The surface this nanobody covers is a mix of helix and loop, where leucines and tyrosines lie among polar and charged side chains. It belongs to a 16S rRNA aminocarboxypropyltransferase from the TACK group of archaea. All structures here are modeled, and their effects on binding are estimates that no experiment has tested.

Target sequence: MKLQVLMFYQDDPKKCTAAKMVKFGLAQSIKKIGTKGLVLDPFSKNTLMSKDKSLINSIVGIDCSWNLADQAFSKKFNGIKRKLPPLLAGNPVNYAKLNKLTTVEALAASLFILGQKEQGLELLEKFKWGHTFYELNQNLFDEYLKLENEEQIELILKDYGLL

Starting nanobody: QVQLVESGGGLVQAEGSLRLSCLVSGDNFENWALGWYRQAPGKQREFVARIVGDRFRAYADSVRGRFTISKDNSKKTLYLQMGSLQPEDTAVYYCRLILPDSYWGQGTQVTVSS

The two are predicted to dock like this:
Amino acid sequence: MKLQVLMFYQDDPKKCTAAKMVKFGLAQSIKKIGTKGLVLDPFSKNTLMSKDKSLINSIVGIDCSWNLADQAFSKKFNGIKRKLPPLLAGNPVNYAKLNKLTTVEALAASLFILGQKEQGLELLEKFKWGHTFYELNQNLFDEYLKLENEEQIELILKDYGLL
Amino acid sequence: QVQLVESGGGLVQAEGSLRLSCLVSGDNFENWALGWYRQAPGKQREFVARIVGDRFRAYADSVRGRFTISKDNSKKTLYLQMGSLQPEDTAVYYCRLILPDSYWGQGTQVTVSS
């Protein structure tokens, strides 16, 4: 699966995880999103499901500072917009917090949900905490691989104590 | 440095119950990801249960419905309540801090007799 990042240029791009992934050859920097690009949009009403794999040819992370997120996602992009189902962060800034994922975690999670486990683990291997992100969420990924509709998410969250 | 000290292991009859405890040193215990693992003779160490913060709990399929993970933040203690024990549950049980860093306890032996 092709990984792409759309970066809104910030004062210091060397500190963002998206820029580091491009430097390491893990993702391609892009300026425009194709019509078959999966856009990871936390404001989308549609949750990513494994069946979406047939609709896409790439996964696109939009990287911006938190204070620019509303502006970044208010733009009309091409592509298929999805949000991730709830997941626990493994990164050192927000470890164990729900839905506080880095761009790397979001891209890896998308790969796991789309059935691309080997690629997701290879991406996470570049980060000391990456294996722990997978381990923390392994039971949730097993559930999310089986999702057919939005209503199942609430049942899963209740079963795991998240509701 | 984090220290984890398990207790509560022992010999129990099949269908019996046992509660394991793990005392954890550290200031941010309530926000940590913690778990129980086990290793039976001649087998690989396997996941048993996980608790993350105050709410998220997950179990291995083999123990779901029989085991309950919990904690007491004021005592900085992780628990594993084990019910309906079977001989197959015989193992050394390990307490683990998963996040922010990985630390293992020394383990406590649980033996289930038929």

Residues are numbered sequentially along each chain, not by an antibody scheme. Each design modifies the baseline, meaning the best design so far, and CDR1, CDR2 and CDR3 are the nanobody's binding loops.

What happens with N28W+F56W, which puts tryptophans in CDR1 and CDR2? The pair is predicted to weaken binding greatly. In the baseline, binder N28 hydrogen-bonds to target Y95, while binder F56 nestles against target L88, L140, Y160 and L162. The variant has no reliable placement on the target. Tryptophan may be too bulky for that hydrophobic cluster, though the two changes cannot be separated.

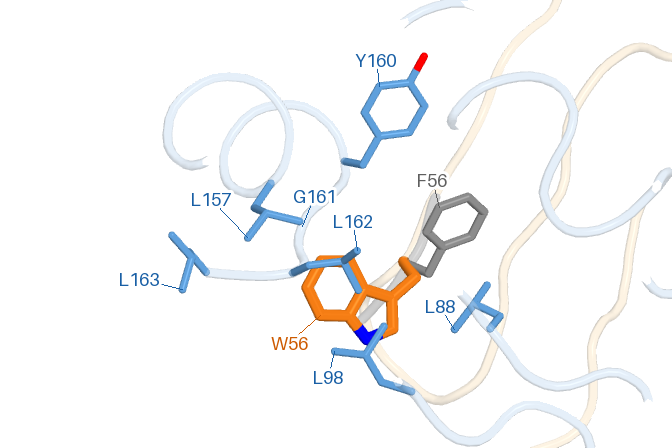
F56W overlaid on the baseline pose, with the old side chain gray, the new one orange and target residues, including L88, Y160 and L162, blue. These views use one predicted model apiece and draw its polar contacts as dashes; the text follows the consensus of the predictions, so the two can differ.

How about A33G+R55H, in the same two loops? By the model, this design is far less likely to bind. Binder A33 only grazes target L136, but binder R55 lies against target L162 and hydrogen-bonds to the backbone there and at G161. Histidine may lack the reach for this, and glycine may loosen CDR1, but no trustworthy complex emerges to check either idea.

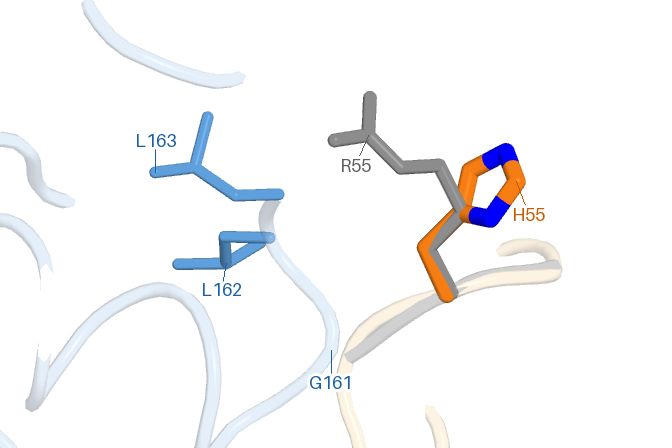
R55H overlaid on the baseline pose, near target G161, L162 and L163.

What does A33G+L99F do, pairing that glycine with a CDR3 change? It is computed to be strongly unfavorable. Binder L99 fits against target Y95, T132 and L136, and the variant finds no clear way to dock. A rigid ring could crowd that spot, although the glycine could also be responsible.

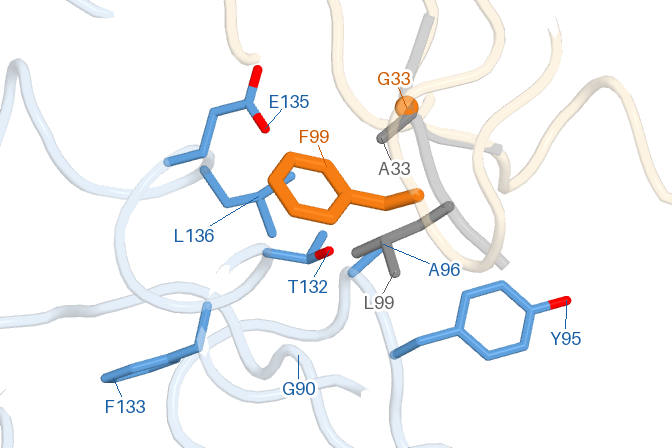
A33G+L99F overlaid on the baseline pose, near target Y95, T132 and L136.

What if CDR2 takes R50H+A58F? Predicted binding weakens sharply. Binder R50 hydrogen-bonds to target N139 and the E135 backbone while resting on L136, and binder A58 tucks against target N139 and Y160. The variant's pose is uncertain. Shortening a long hydrogen-bond donor and enlarging a small contact residue are both plausible causes.

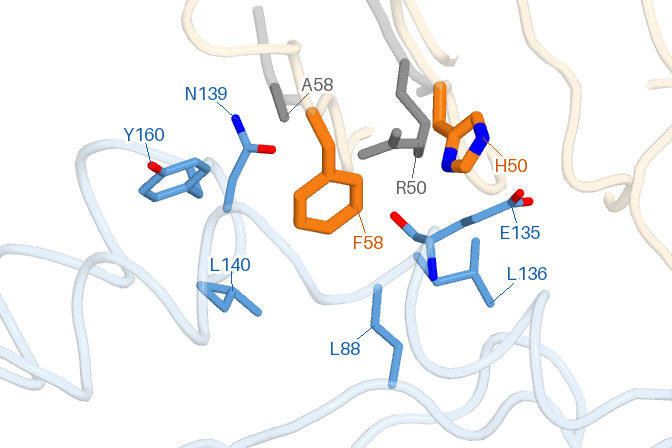
R50H+A58F with target E135, L136, N139 and Y160.

And R50N+F56I, also within CDR2? The model makes this design much less likely to bind and cannot settle on a complex. Asparagine probably falls short of arginine's partners, target E135 and N139, while isoleucine offers no flat ring to the cluster around target Y160. Either loss might be enough.

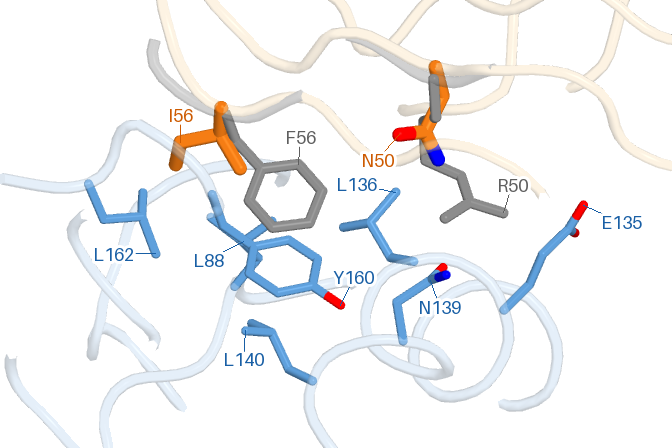
R50N+F56I overlaid on the baseline pose, near target L88, E135, N139 and Y160.

What comes of N28G alone in CDR1? Predicted binding is essentially unchanged, and the baseline stays. Removing the side chain gives up the hydrogen bond to target Y95 and leaves no lasting contact. That bond seems to be worth little, as often happens when water can satisfy the same groups.

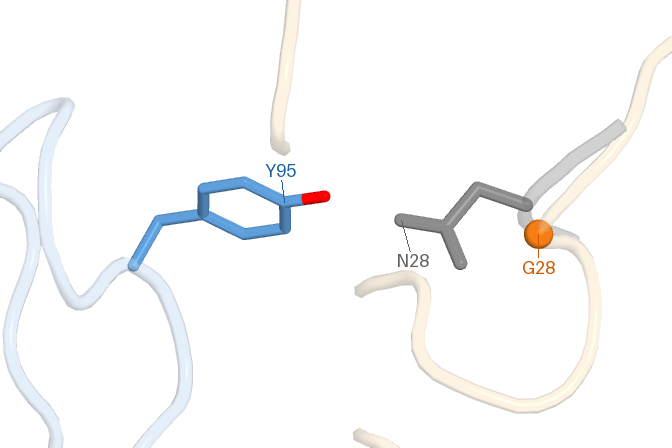
N28G beside target Y95.

How does F56Q+I98Q, with glutamines in CDR2 and CDR3, fare? It is computed to be highly unfavorable, with no dependable pose. Binder I98 only skims target T132, E135 and L136, whereas binder F56 sits in the leucine-rich cluster, a poor home for a polar amide. Every F56 replacement so far has fared badly, but always alongside another change.

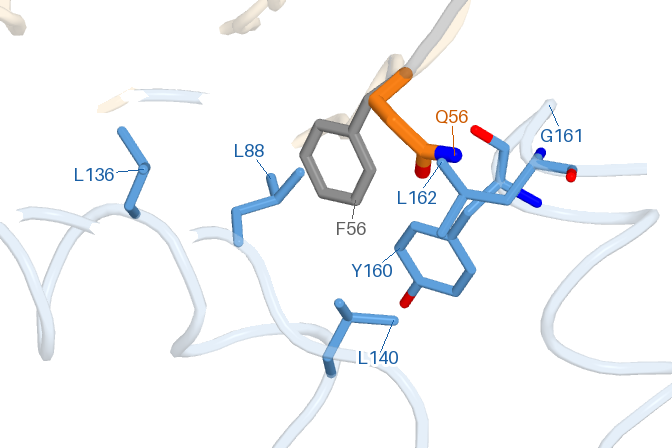
F56Q overlaid on the baseline pose, among target L88, L140, Y160 and L162.

What about A58S, which adds a hydroxyl in CDR2? This alone is predicted to weaken binding severely. Alanine's methyl group rests on target N139 and Y160, and with serine the model no longer places the nanobody convincingly. The hydroxyl may have to shed its water in a snug spot without finding a partner.

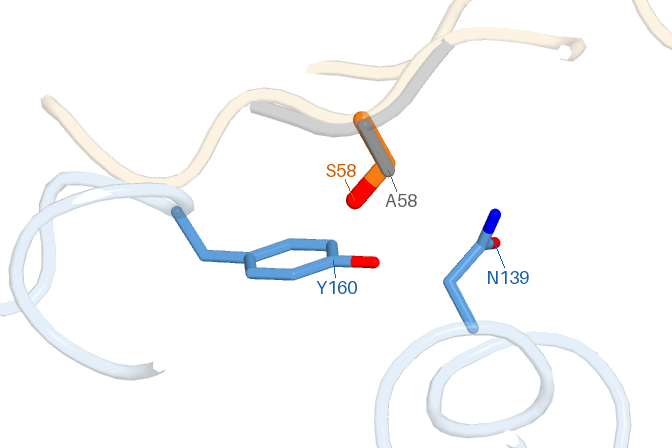
A58S overlaid on the baseline pose, beside target N139 and Y160.

What follows from N31H+P100L, in CDR1 and CDR3? The design is about as likely to bind, by the model, and is not kept. Binder residue 31 still just brushes target Y95 and A96. Where proline leaned on target Y95, leucine meets target K128 and W129, and the backbones of binder A33 and I98 now hydrogen-bond to Y95. Losses may offset these gains, since binder R50 leaves target L136 and binder R55 leaves target L162.

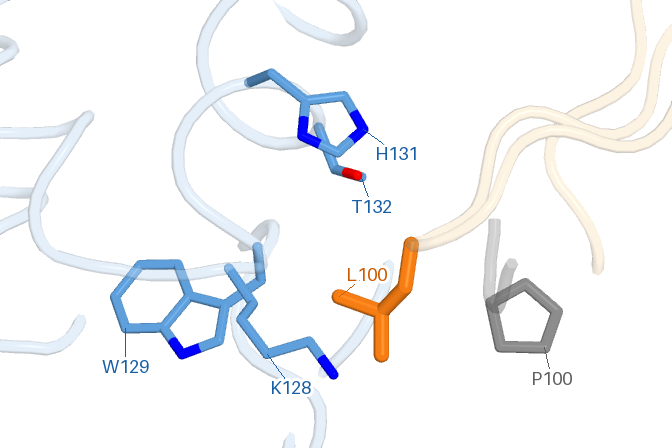
P100L near target K128, W129, H131 and T132, with the old binder overlaid on the new pose.

What does CDR3 make of I98F+P100R? The pair is predicted to strengthen binding greatly and becomes the baseline. Binder F98 presses on target E135 and L136, which isoleucine had only skimmed. Binder R100 gives up proline's contact with target Y95 to lie along K128 and W129, despite the lysine's like charge, and makes a backbone hydrogen bond to target H131.

Backbone hydrogen bonds also form from binder A33 and F98 to target Y95, and from binder L99 to target T132. In exchange, L99 stops packing against target T132 and L136, and binder Y37 loses its bond to target E135. A better-seated CDR3 may explain the gain, but neither change can claim it alone.

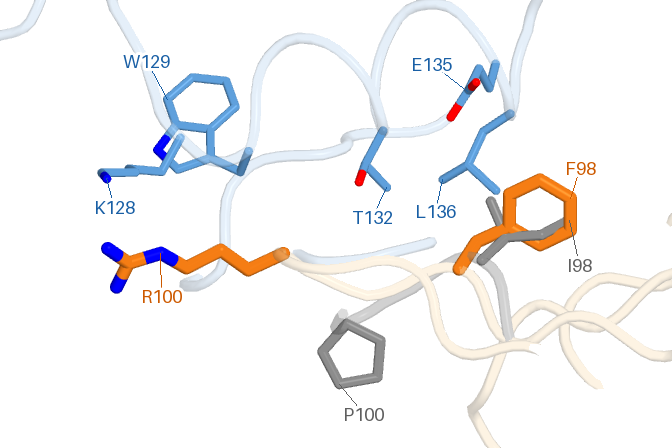
I98F+P100R near target K128, W129, E135 and L136, with the old binder overlaid on the new pose.

What is the effect of N31D in CDR1? It is computed to be favorable and is carried forward. Aspartate, like asparagine, hardly reaches target Y95 and A96, so the contacts do not explain the result. Longer-range attraction to this lysine-rich target is one possibility.

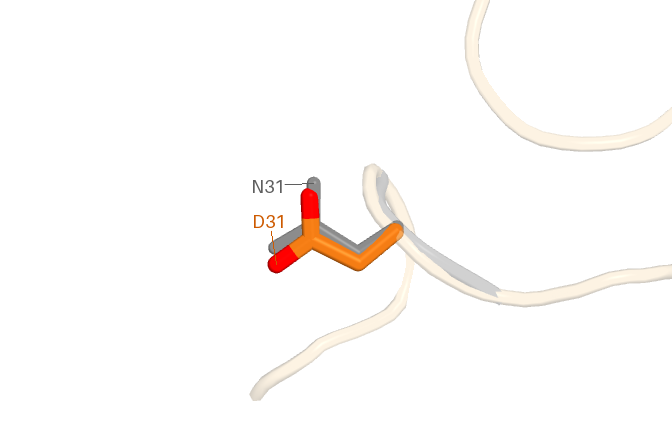
N31D, with no target residue near enough to draw.

And W32L, next door? Predicted binding holds about level, so the baseline keeps tryptophan. Its ring lies against target Y95, which leucine scarcely meets, suggesting that this packing contributes little.

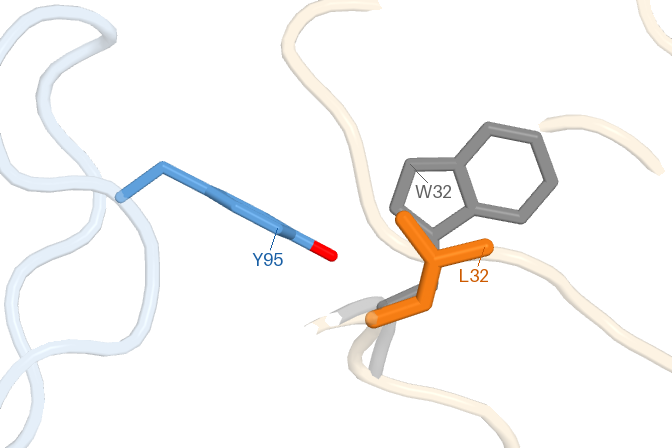
W32L beside target Y95.

Where does F98I+L99T in CDR3 lead? By the model, this design is more likely to bind, and it becomes the baseline. The restored binder I98 keeps phenylalanine's contacts with target Y95, E135 and L136, so these need no aromatic ring. Binder T99, like leucine, touches target Y95 and makes a backbone bond to T132.

The new hydrogen bonds lie elsewhere: binder Y37 regains target E135, and binder Y59 and R100 make backbone bonds to target N139 and T132, respectively. The smaller pair may let the whole nanobody settle more closely.

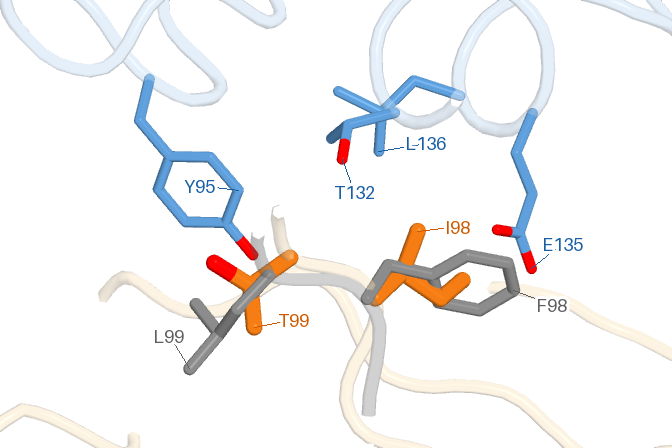
F98I+L99T with target Y95, T132, E135 and L136.

What if CDR1 takes D31F? The change is predicted to weaken binding by a wide margin. Phenylalanine makes the same glancing contact with target Y95 and A96, while binder F47 comes away from target N139 and binder I98 from target L136. The local contacts offer no explanation, though trading a charge for a greasy ring with little to cover may be costly.

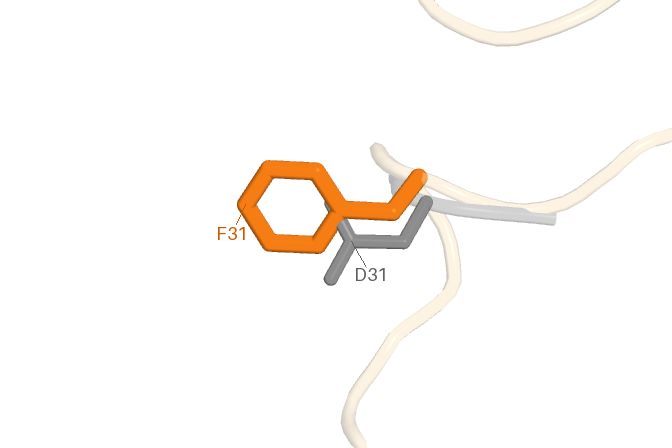
D31F, with no target residue near enough to draw.

How does R55K in CDR2 compare? It is computed to be roughly neutral and is not adopted. Arginine's hydrogen bond to the backbone of target G161 gives way to faint contact with Y160 and G161. That bond appears dispensable, at least when a long, positive side chain remains.

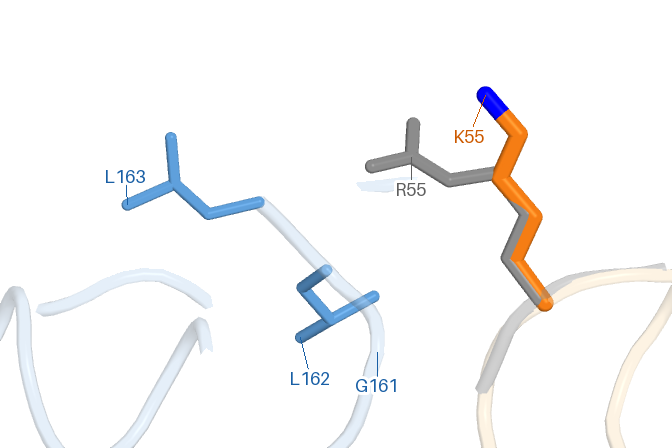
R55K near target G161, L162 and L163.

What about A33L+R55K, which adds a CDR1 change? The model finds this design far less likely to bind and gives it no credible pose. Because R55K alone made little difference, A33L is the likely cause. Binder A33 bonds to target Y95 through its backbone, a close approach that may leave no room for leucine.

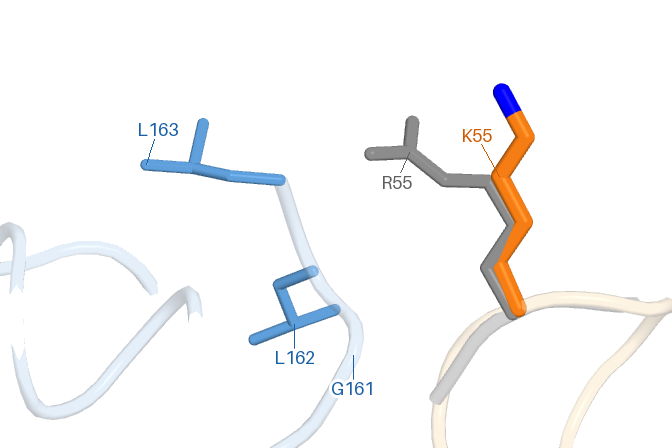
R55K, from A33L+R55K, near target G161, L162 and L163.

What happens to CDR1 with D31N+A33G? Predicted binding is about the same, and the baseline stands. Binder N31 remains marginal to target Y95 and A96, and binder G33 keeps the backbone bond to Y95. Binder V52 and I98 gain packing against target L136 and T132, respectively, while binder Y59 loses its bond to target N139 and binder T99 its packing against target Y95. Glycine thus seems tolerable here, which casts suspicion on its earlier partners, R55H and L99F, although those had a different baseline.

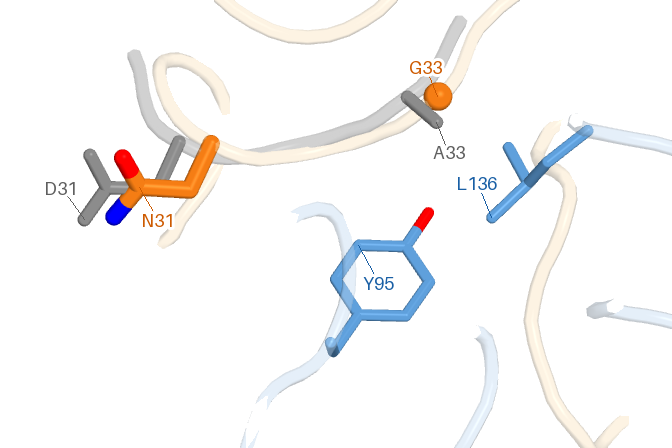
D31N+A33G with target Y95 and L136.

The best design overall is the one produced by F98I+L99T. It differs from the start by N31D+L99T+P100R, has a confidently modeled interface and is predicted to be far more likely to bind.

Final nanobody: QVQLVESGGGLVQAEGSLRLSCLVSGDNFEDWALGWYRQAPGKQREFVARIVGDRFRAYADSVRGRFTISKDNSKKTLYLQMGSLQPEDTAVYYCRLITRDSYWGQGTQVTVSS

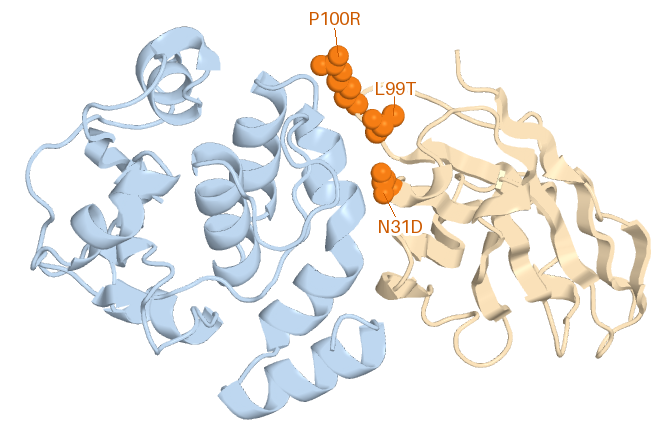
The final complex, with the target pale blue, the binder pale orange and side chains that differ from the start as orange spheres.

For this target, the predictions favor a CDR2 with phenylalanine at 56 against target L88, L140, Y160 and L162, alanine at 58 against target N139 and Y160, and arginine at 50 reaching target E135 and N139. The case for A58 is the cleanest, since R50 and F56 were only changed in pairs.

In CDR3, they favor a hydrophobic residue at 98 over target E135 and L136, with isoleucine beside threonine at 99 the best pairing tried, and arginine at 100 along target W129. Backbone hydrogen bonds to target Y95 and T132 accompany this arrangement. Modeled salt bridges join binder R64, R96 and D101 to target D159, E135 and K128, respectively, though no design probes them.

In CDR1, the predictions prefer aspartate at 31 and a very small residue at 33. Binder positions 28, 32 and 55 show some latitude, accepting glycine, leucine and lysine. The changes to avoid, by the model, are bulk at 33, phenylalanine at 31, even a small polar group at 58, and probably replacement of R50 or F56.